# Fitting a nanobody to a DUF427 surface

The site on this bacterial DUF427 domain-containing protein posed two chemical problems side by side. One part was polar, with glutamates, a glutamine and an arginine that would need new partners as they gave up water. The other exposed leucines and aromatic rings, whose burial depends on shape. A nanobody of 115 residues had to meet both. Every structure described here, and every gain, loss or tie, was computed rather than measured.

Target sequence: MTEQEHNAHVSPADAPYVAKVGGTVIARSDRAVILQEVSPRKTYPPVIYFPLEDVEQRHLLASDHHSFCPIKGDAGYYSLRTGGETLENAVWFYPDPLPMVAGVKGHVAFYPDRVTVEKV

Starting nanobody: QVQLVESGGGLVQAGGSLRLSCAASGFTVSKFAMYWYRQAPGKEREWVAAIYPRDGDTEYADSVKGRFTISRDNAKNTVYLQMNSLKPEDTAVYYCYVLLLGEYWGQGTQVTVSA

Modelled complex:
Amino acid sequence: MTEQEHNAHVSPADAPYVAKVGGTVIARSDRAVILQEVSPRKTYPPVIYFPLEDVEQRHLLASDHHSFCPIKGDAGYYSLRTGGETLENAVWFYPDPLPMVAGVKGHVAFYPDRVTVEKV
Amino acid sequence: QVQLVESGGGLVQAGGSLRLSCAASGFTVSKFAMYWYRQAPGKEREWVAAIYPRDGDTEYADSVKGRFTISRDNAKNTVYLQMNSLKPEDTAVYYCYVLLLGEYWGQGTQVTVSA
């Protein structure tokens, strides 16, 4: 198998979603999108992307961290500040996503080991 | 194309007032947190004020509380900094800033407060 057999698909969420750290709401949106990555062997857990304007932006801190995905493009990051704690690089986004995932433009996602993301 | 253009700086006597403007284009100011920073000669750039989307809550650095007011006019897509009771210590270049999937800064406007 090759990487060309991996696909990613972006679709509108059909329900509202919320992102929380402890008891603090970080984002709430009825306009989220879902990124689904699949391979011939498995389906990865869906990733919920929130429009930046639906994020509680007082909790966002700029970060110099970057990464690259050959299917999605260059990623930028924010850290989250909540309750006196900083969760380093807990938020990622693609400012200029590659065509397969163009629908995530303007949106951010959260790492599930640090941020709880759930349907409302 | 995101642009932030500051204006309204100048020379003022201590105790005086100035109003700075930040005209924004390429995004809607009411949907994102907007900030003022300043940089005095030989010093690090420091945060001055913030206005947040939705409820329009504001925050200020301790050094300016009670003297400075950040506000916005959504129809003009513009953020303001009203500076009252100015002190020589307020002398700096003032920058408008937004954190939008990246960092965007205006060019700055000089404020000089004479004794």
């Amino acid at each position: 198998m090759t990487e060309q057999e991996h696909n990613a698909h972006v679709s509108p969420a059909d329900a509202p979603y919320v992102a929380k750290v402890g008891g603090t709401v970080i984002a709430r949106s009825d306009r989220a999108v879902i990124l689904q990555e699949v391979s011939p062997r498995k389906t990865y857990p869906p990733v919920i992307y929130f429009p930046l304007e639906d994020v509680e932006q007082r909790h966002l801190l700029a970060s110099d961290h970057h990464s690259f995905c050959p299917i999605k493009g260059d990623a930028g990051y924010y850290s989250l500040r909540t309750g006196g704690e900083t969760l380093e690089n807990a938020v990622w986004f693609y400012p200029d996503p590659l065509p397969m995932v163009a629908g995530v433009k303007g949106h951010v996602a959260f790492y599930p080991d640090r941020v709880t993301v759930e349907k409302v | 194309q995101v642009q932030l253009v500051e204006s309204g700086g100048g020379l003022v006597q201590a105790g005086g007032s100035l109003r700075l403007s930040c005209a924004a284009s390429g995004f809607t100011v009411s949907k994102f947190a907007m900030y003022w920073y300043r940089q005095a000669p030989g010093k690090e750039r420091e945060w001055v004020a913030a206005i947040y989307p939705r409820d329009g809550d504001t925050e200020y650095a301790d050094s300016v509380k009670g003297r400075f007011t950040i506000s916005r006019d959504n129809a003009k897509n513009t953020v303001y900094l009203q500076m009252n009771s100015l002190k020589p210590e307020d002398t700096a270049v003032y920058y408008c800033y937004v954190l939008l999937l990246g960092e965007y800064w205006g060019q700055g406007t000089q404020v000089t407060v004479s004794a």

Numbering is sequential along each chain and follows no antibody scheme. In the starting model, the nanobody's first two binding loops, CDR1 and CDR2, faced target E53, E56, Q57 and R58, while CDR3 covered the hydrophobic patch around target L52, Y78 and F93. Each step altered the working design, meaning the best one found up to that point.

## Step 1: Y52T

Y52T sent predicted affinity sharply down. Binder Y52, in CDR2, had rested against target R58, and with threonine the complex could not be modelled reliably. An aromatic ring offers arginine a broad face, which the short threonine probably could not replace.

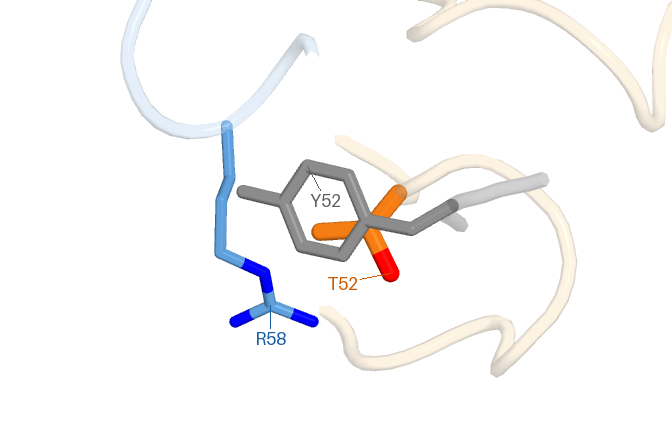
Y52T beside target R58, with the old side chain in gray, the new one in orange and the target in blue. In every panel, a dashed line is a polar contact in that particular model; the discussion ignores those that don't recur across predictions.

## Step 2: F32Q

Carrying F32Q, the nanobody was expected to bind less readily. Its CDR1 phenylalanine had touched target L52, E53 and Q57, whereas glutamine made only a hydrogen bond to Q57. That bond apparently did not repay the lost packing.

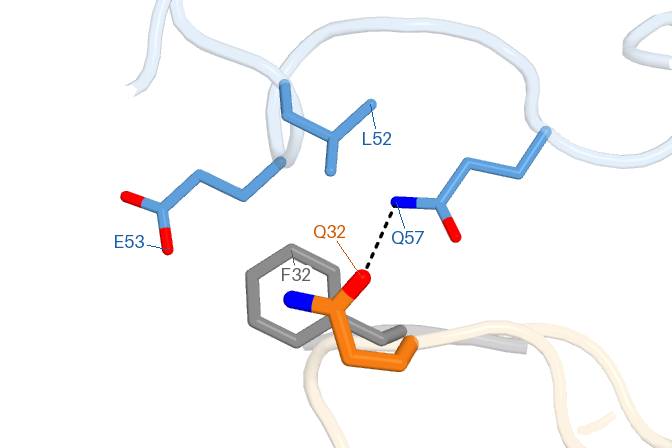
F32Q with target L52, E53 and Q57.

## Step 3: D57S

D57S brought a large loss in predicted complex formation. The salt bridge from this CDR2 aspartate to target R58 became a hydrogen bond from neutral serine, suggesting that the negative charge mattered.

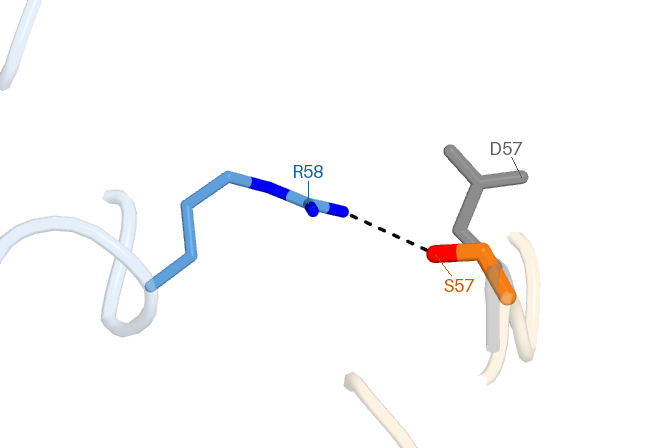
D57S next to target R58.

## Step 4: L101P and E103D

With L101P and E103D in CDR3, modelled binding was far weaker than for the working design. Proline kept much of the hydrophobic contact but lost both the packing and the backbone hydrogen bond with target Y78; its backbone has no amide hydrogen to donate. Binder E103 had lain against target A62, while the aspartate sat near the like charge of target D64.

Other contacts shifted too: binder K31 lost its backbone bond to target Q57, and binder E59 gained a salt bridge to target R81. Neither change could be blamed alone.

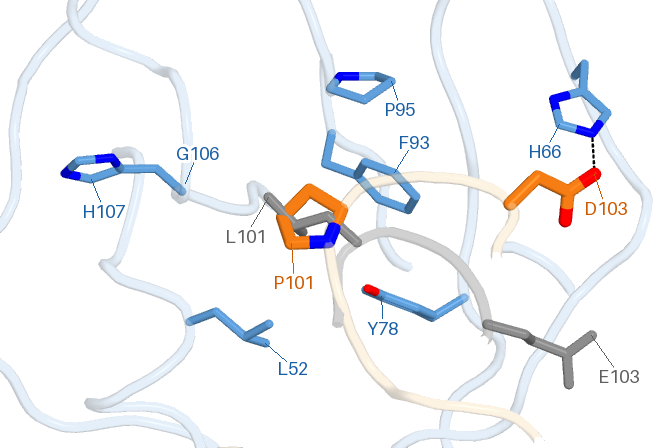
L101P and E103D, with target residues including L52, Y78, F93 and P95.

## Step 5: A33T and D57S

Together, A33T and D57S lowered predicted affinity steeply. Binder A33, in CDR1, had made a backbone hydrogen bond to target Q57, and binder D57 had paired with target R58, but no dependable binding geometry now emerged. Because D57S was already damaging alone, this said little about threonine.

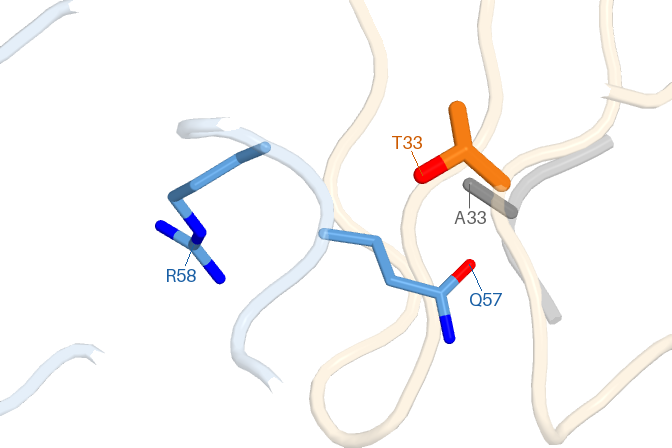
A33T near target Q57 and R58.

## Step 6: L100I

After L100I, the nanobody was predicted to bind more readily, and the change was kept. This CDR3 leucine had only grazed target L52 and Y78, whereas isoleucine settled against L52. Branching closer to the backbone may have suited the available space.

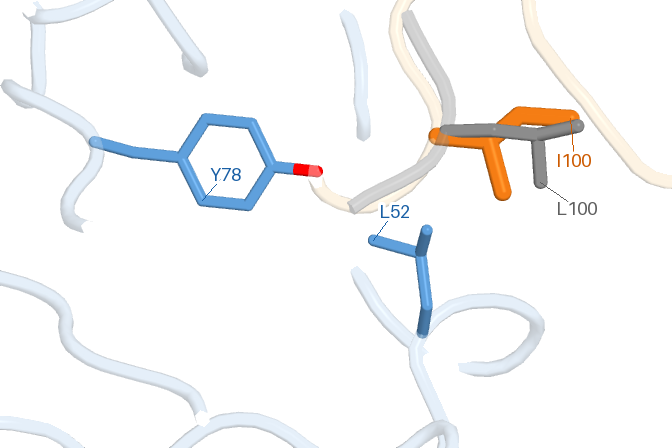
L100I with target L52 and Y78.

## Step 7: P53N

P53N produced a gain in computed binding and joined L100I in the working design. The CDR2 proline had scarcely reached target Q57. Asparagine packed against it and hydrogen-bonded to the backbone of target E53, V55 and Q57. A side-chain amide can both donate and accept hydrogen bonds, which likely suited this exposed backbone. The gain came even though binder I100 lost its packing on target L52.

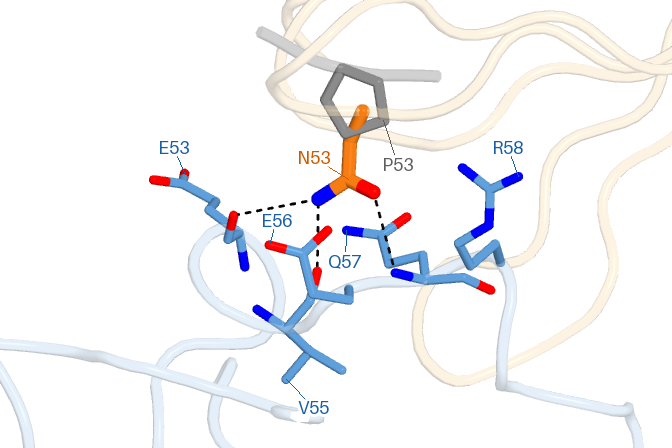
P53N among target E53, V55, E56, Q57 and R58.

## Step 8: Y52Q

With Y52Q in place, the target was predicted to be held less well. Glutamine still lay against target R58 and added a hydrogen bond to its backbone, while binder D55 gained a salt bridge to the same arginine. The extra polar contacts seemed a poor exchange for the ring.

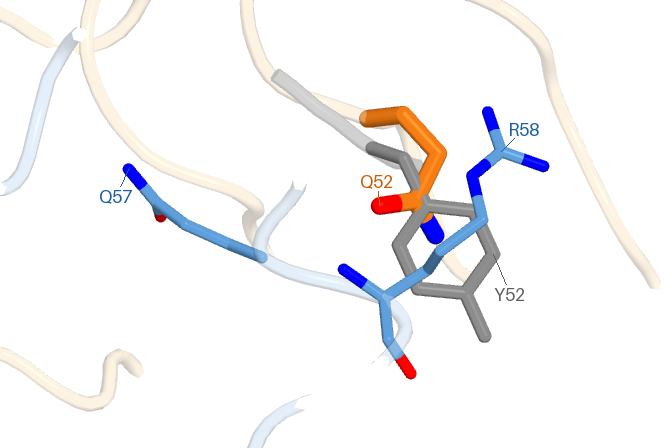
Y52Q beside target Q57 and R58.

## Step 9: K31D

K31D left predicted affinity about level and was not adopted. In CDR1, a salt bridge to target E53 gave way to two neighbouring negative charges, yet the packing on E53 and the backbone bond to target Q57 survived. Those contacts may have mattered more than charge.

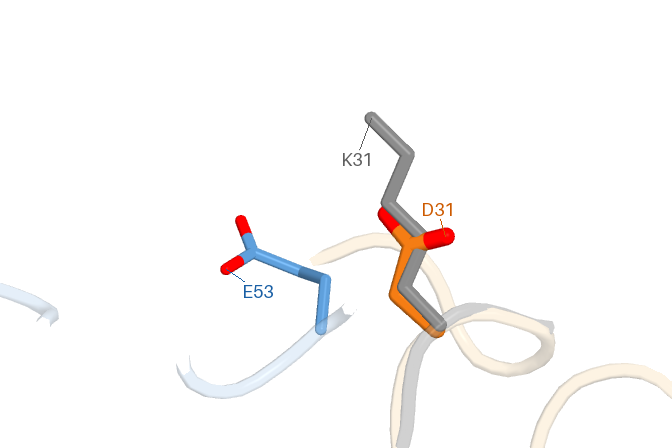
K31D next to target E53.

## Step 10: N53S

Given N53S, the nanobody was expected to bind far less readily. Serine lost the hydrogen bonds to the target backbone and merely brushed target Q57, presumably because it was too short. Binder I100 regained its contact with target L52, but that did not compensate.

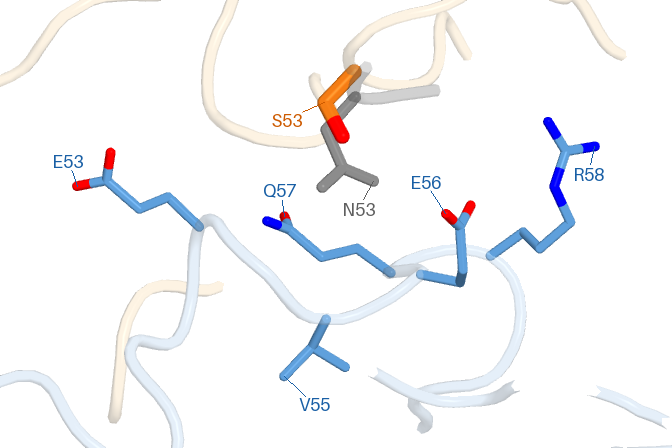
N53S among target E53, V55, E56, Q57 and R58.

## Step 11: A33G

The consequence of A33G was a large loss in modelled binding. The backbone bond to target Q57 remained, and binder D55 gained a salt bridge to target R58, so the contacts did not explain the result. Glycine may have made CDR1 too flexible.

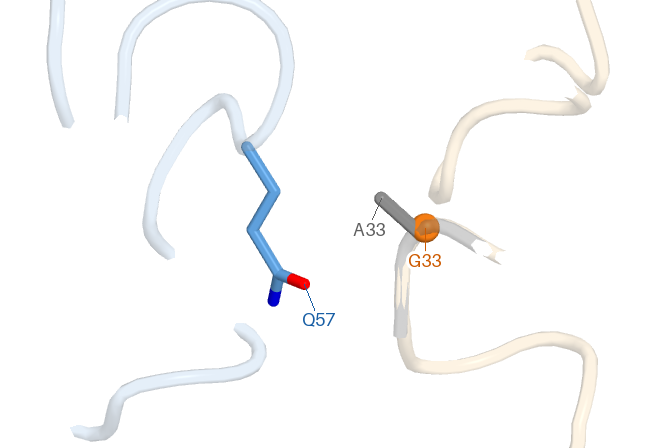
A33G beside target Q57.

## Step 12: L99I

With L99I, predicted binding fell below that of the working design. This CDR3 leucine had spanned target A62 and Y78, but isoleucine reached only Y78. The swap that helped at binder position 100 apparently cost useful reach here.

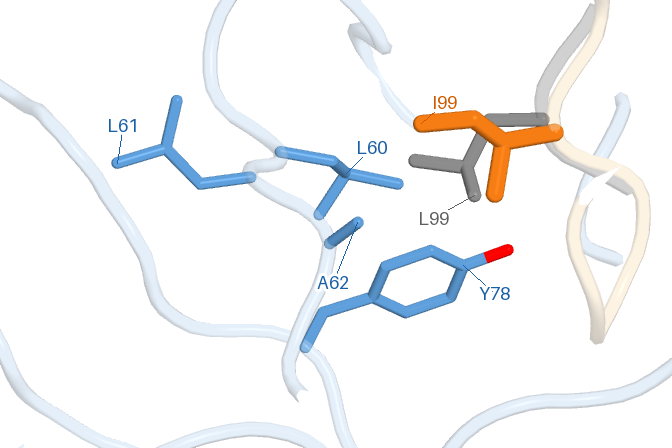
L99I with target L60, L61, A62 and Y78.

## Step 13: L99V and L101I

Pairing L99V with L101I drove computed affinity far down. The two leucines had covered much of the hydrophobic patch, including target L52, A62, Y78 and F93, and the variant could not be placed on it with confidence. Both new side chains branch near the backbone and may have fitted poorly, though this step could not separate their effects.

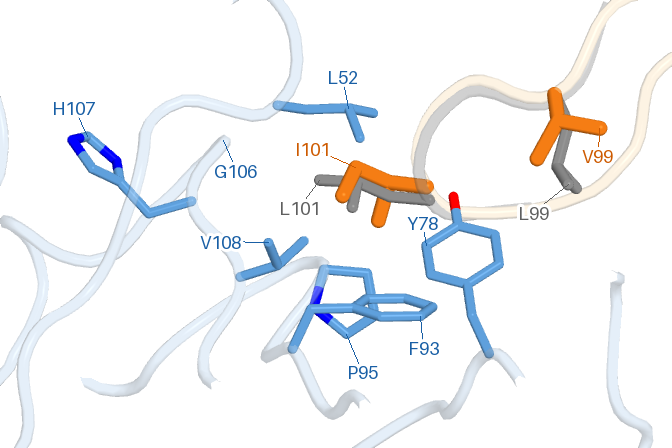
L99V and L101I, with target residues including L52, Y78, F93 and G106.

## Step 14: L99V

With L99V alone, the nanobody was predicted to bind less readily. Like isoleucine, valine kept target Y78 and lost A62, again pointing to reach. The milder loss suggested that L101I had added to the damage in step 13.

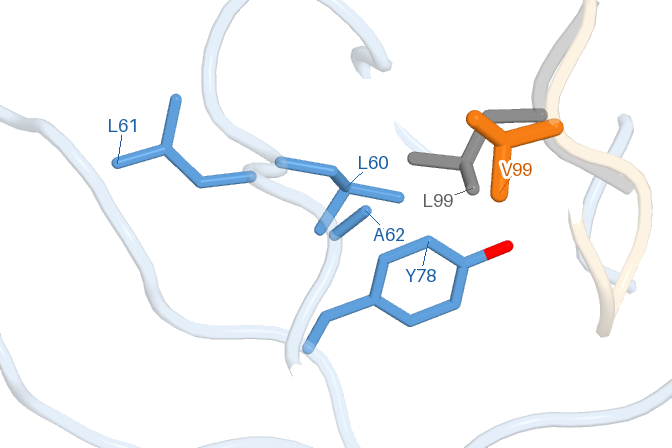
L99V with target L60, L61, A62 and Y78.

## Step 15: Y35K and L101F

Y35K and L101F together improved predicted complex formation, and both were carried forward. In CDR1, Y35 had only skimmed target Q57, and lysine found no lasting partner on the target. In CDR3, phenylalanine kept the packing on target L52, F93 and G106 and the backbone bond to Y78, but no longer packed against Y78 or P95. A ring might fill this hydrophobic spot better, but the contacts showed no clear gain, and neither change was tested alone.

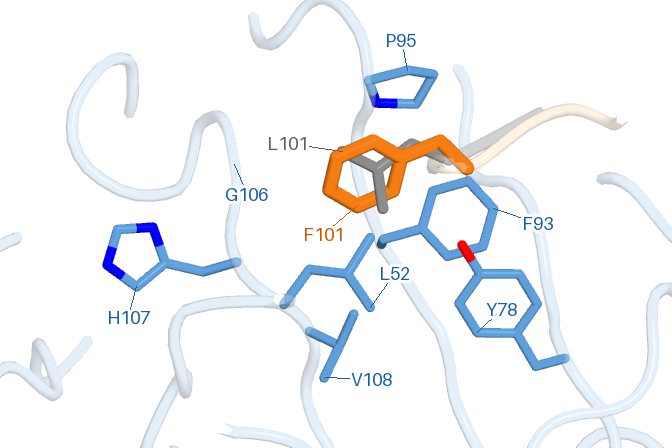
L101F, with target residues including L52, Y78, F93, P95 and G106.

## Step 16: E103W

With E103W in place, the modelled hold on the target was far weaker. Tryptophan extended the contact from target A62 to S63 and D64, and binder L99 picked up target L60, but binder F32 lost target Q57. The bulky ring may have shifted the nanobody at the expense of CDR1.

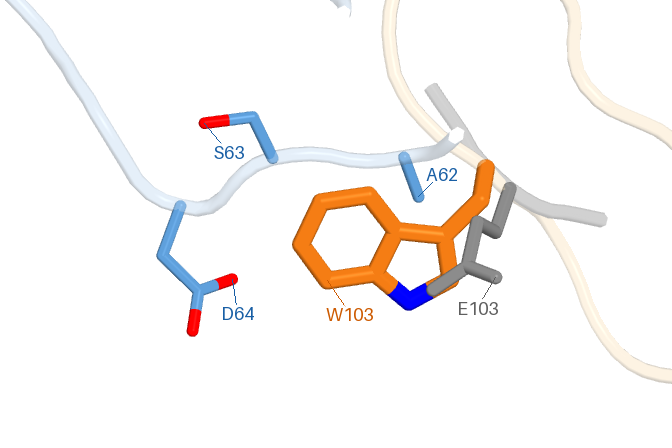
E103W with target A62, S63 and D64.

## Step 17: Y52T and R54V

Y52T combined with R54V cut predicted affinity severely. Threonine still touched target R58, while valine replaced a CDR2 salt bridge to target E56 with simple packing. New contacts from binder E59 to target R58 and binder L99 to target L60 did not rescue the design. Since Y52T had been costly alone, the share due to R54V remained unknown.

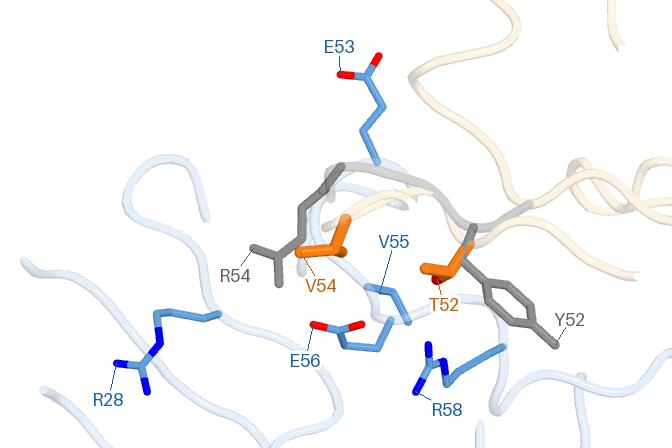
Y52T and R54V with target R28, E53, V55, E56 and R58.

## Step 18: F32D

Bearing F32D, the nanobody was expected to bind less readily. Packing on target L52 and Q57 gave way to a hydrogen bond to Q57, although binder L99 gained target L60. As in step 2, a polar group seemed unable to stand in for the ring.

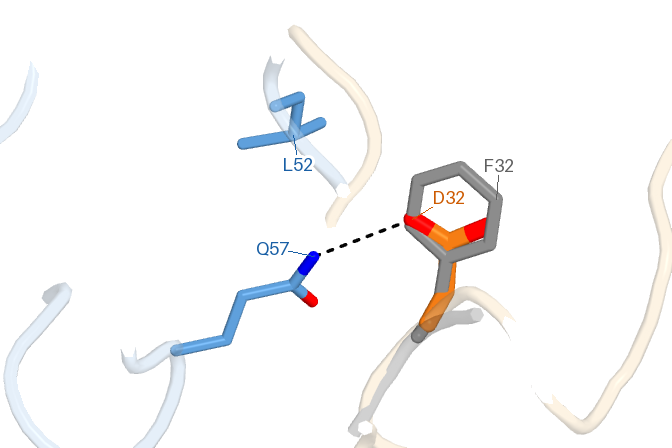
F32D beside target L52 and Q57.

## Step 19: F32L

F32L led to a loss in computed binding. Leucine kept target L52 but missed Q57, and binder L99 again gained target L60. Hydrophobicity alone thus appeared insufficient: of the residues tried here, only phenylalanine packed against both partners.

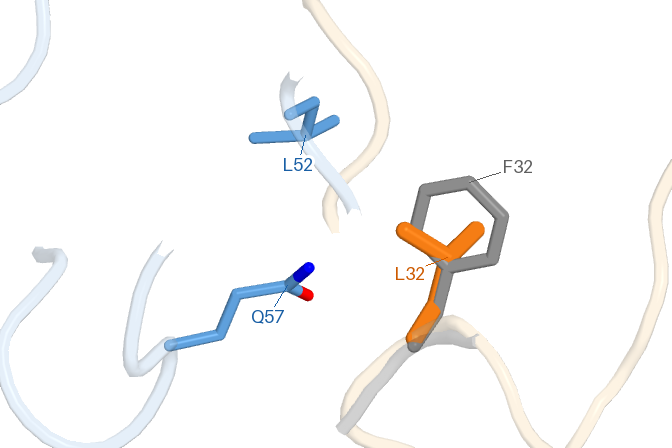
F32L beside target L52 and Q57.

## The resulting design

The best design came from step 15 and carried Y35K, P53N, L100I and L101F. Its predicted binding was far better than that of the starting nanobody, and its interface was modelled with confidence.

Final sequence: QVQLVESGGGLVQAGGSLRLSCAASGFTVSKFAMKWYRQAPGKEREWVAAIYNRDGDTEYADSVKGRFTISRDNAKNTVYLQMNSLKPEDTAVYYCYVLIFGEYWGQGTQVTVSA

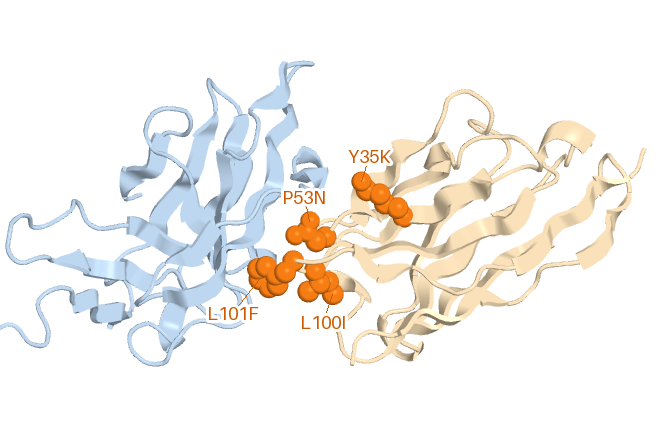
The whole final complex, with the target in pale blue, the binder in pale orange and the side chains that differ from the start as orange spheres.

## What this target wants from a binder

On the polar side, the predictions favored asparagine at binder position 53 to bond with the target backbone, and an aromatic Y52 and acidic D57 around target R58. They also favored the ring of binder F32 across target L52 and Q57, with alanine beside it at 33. Binder R54 paired with target E56 but was never changed alone, while binder position 31 tolerated a charge reversal.

On the hydrophobic side, the predictions favored leucine at binder position 99, isoleucine at 100 and, in company with K35, a phenylalanine at 101 that kept the backbone bond to target Y78. They argued against trading the rings at binder positions 32 and 52 for hydrogen bonds, and against serine at 53 or 57, glycine at 33, branching near the backbone at 99 and tryptophan in place of E103.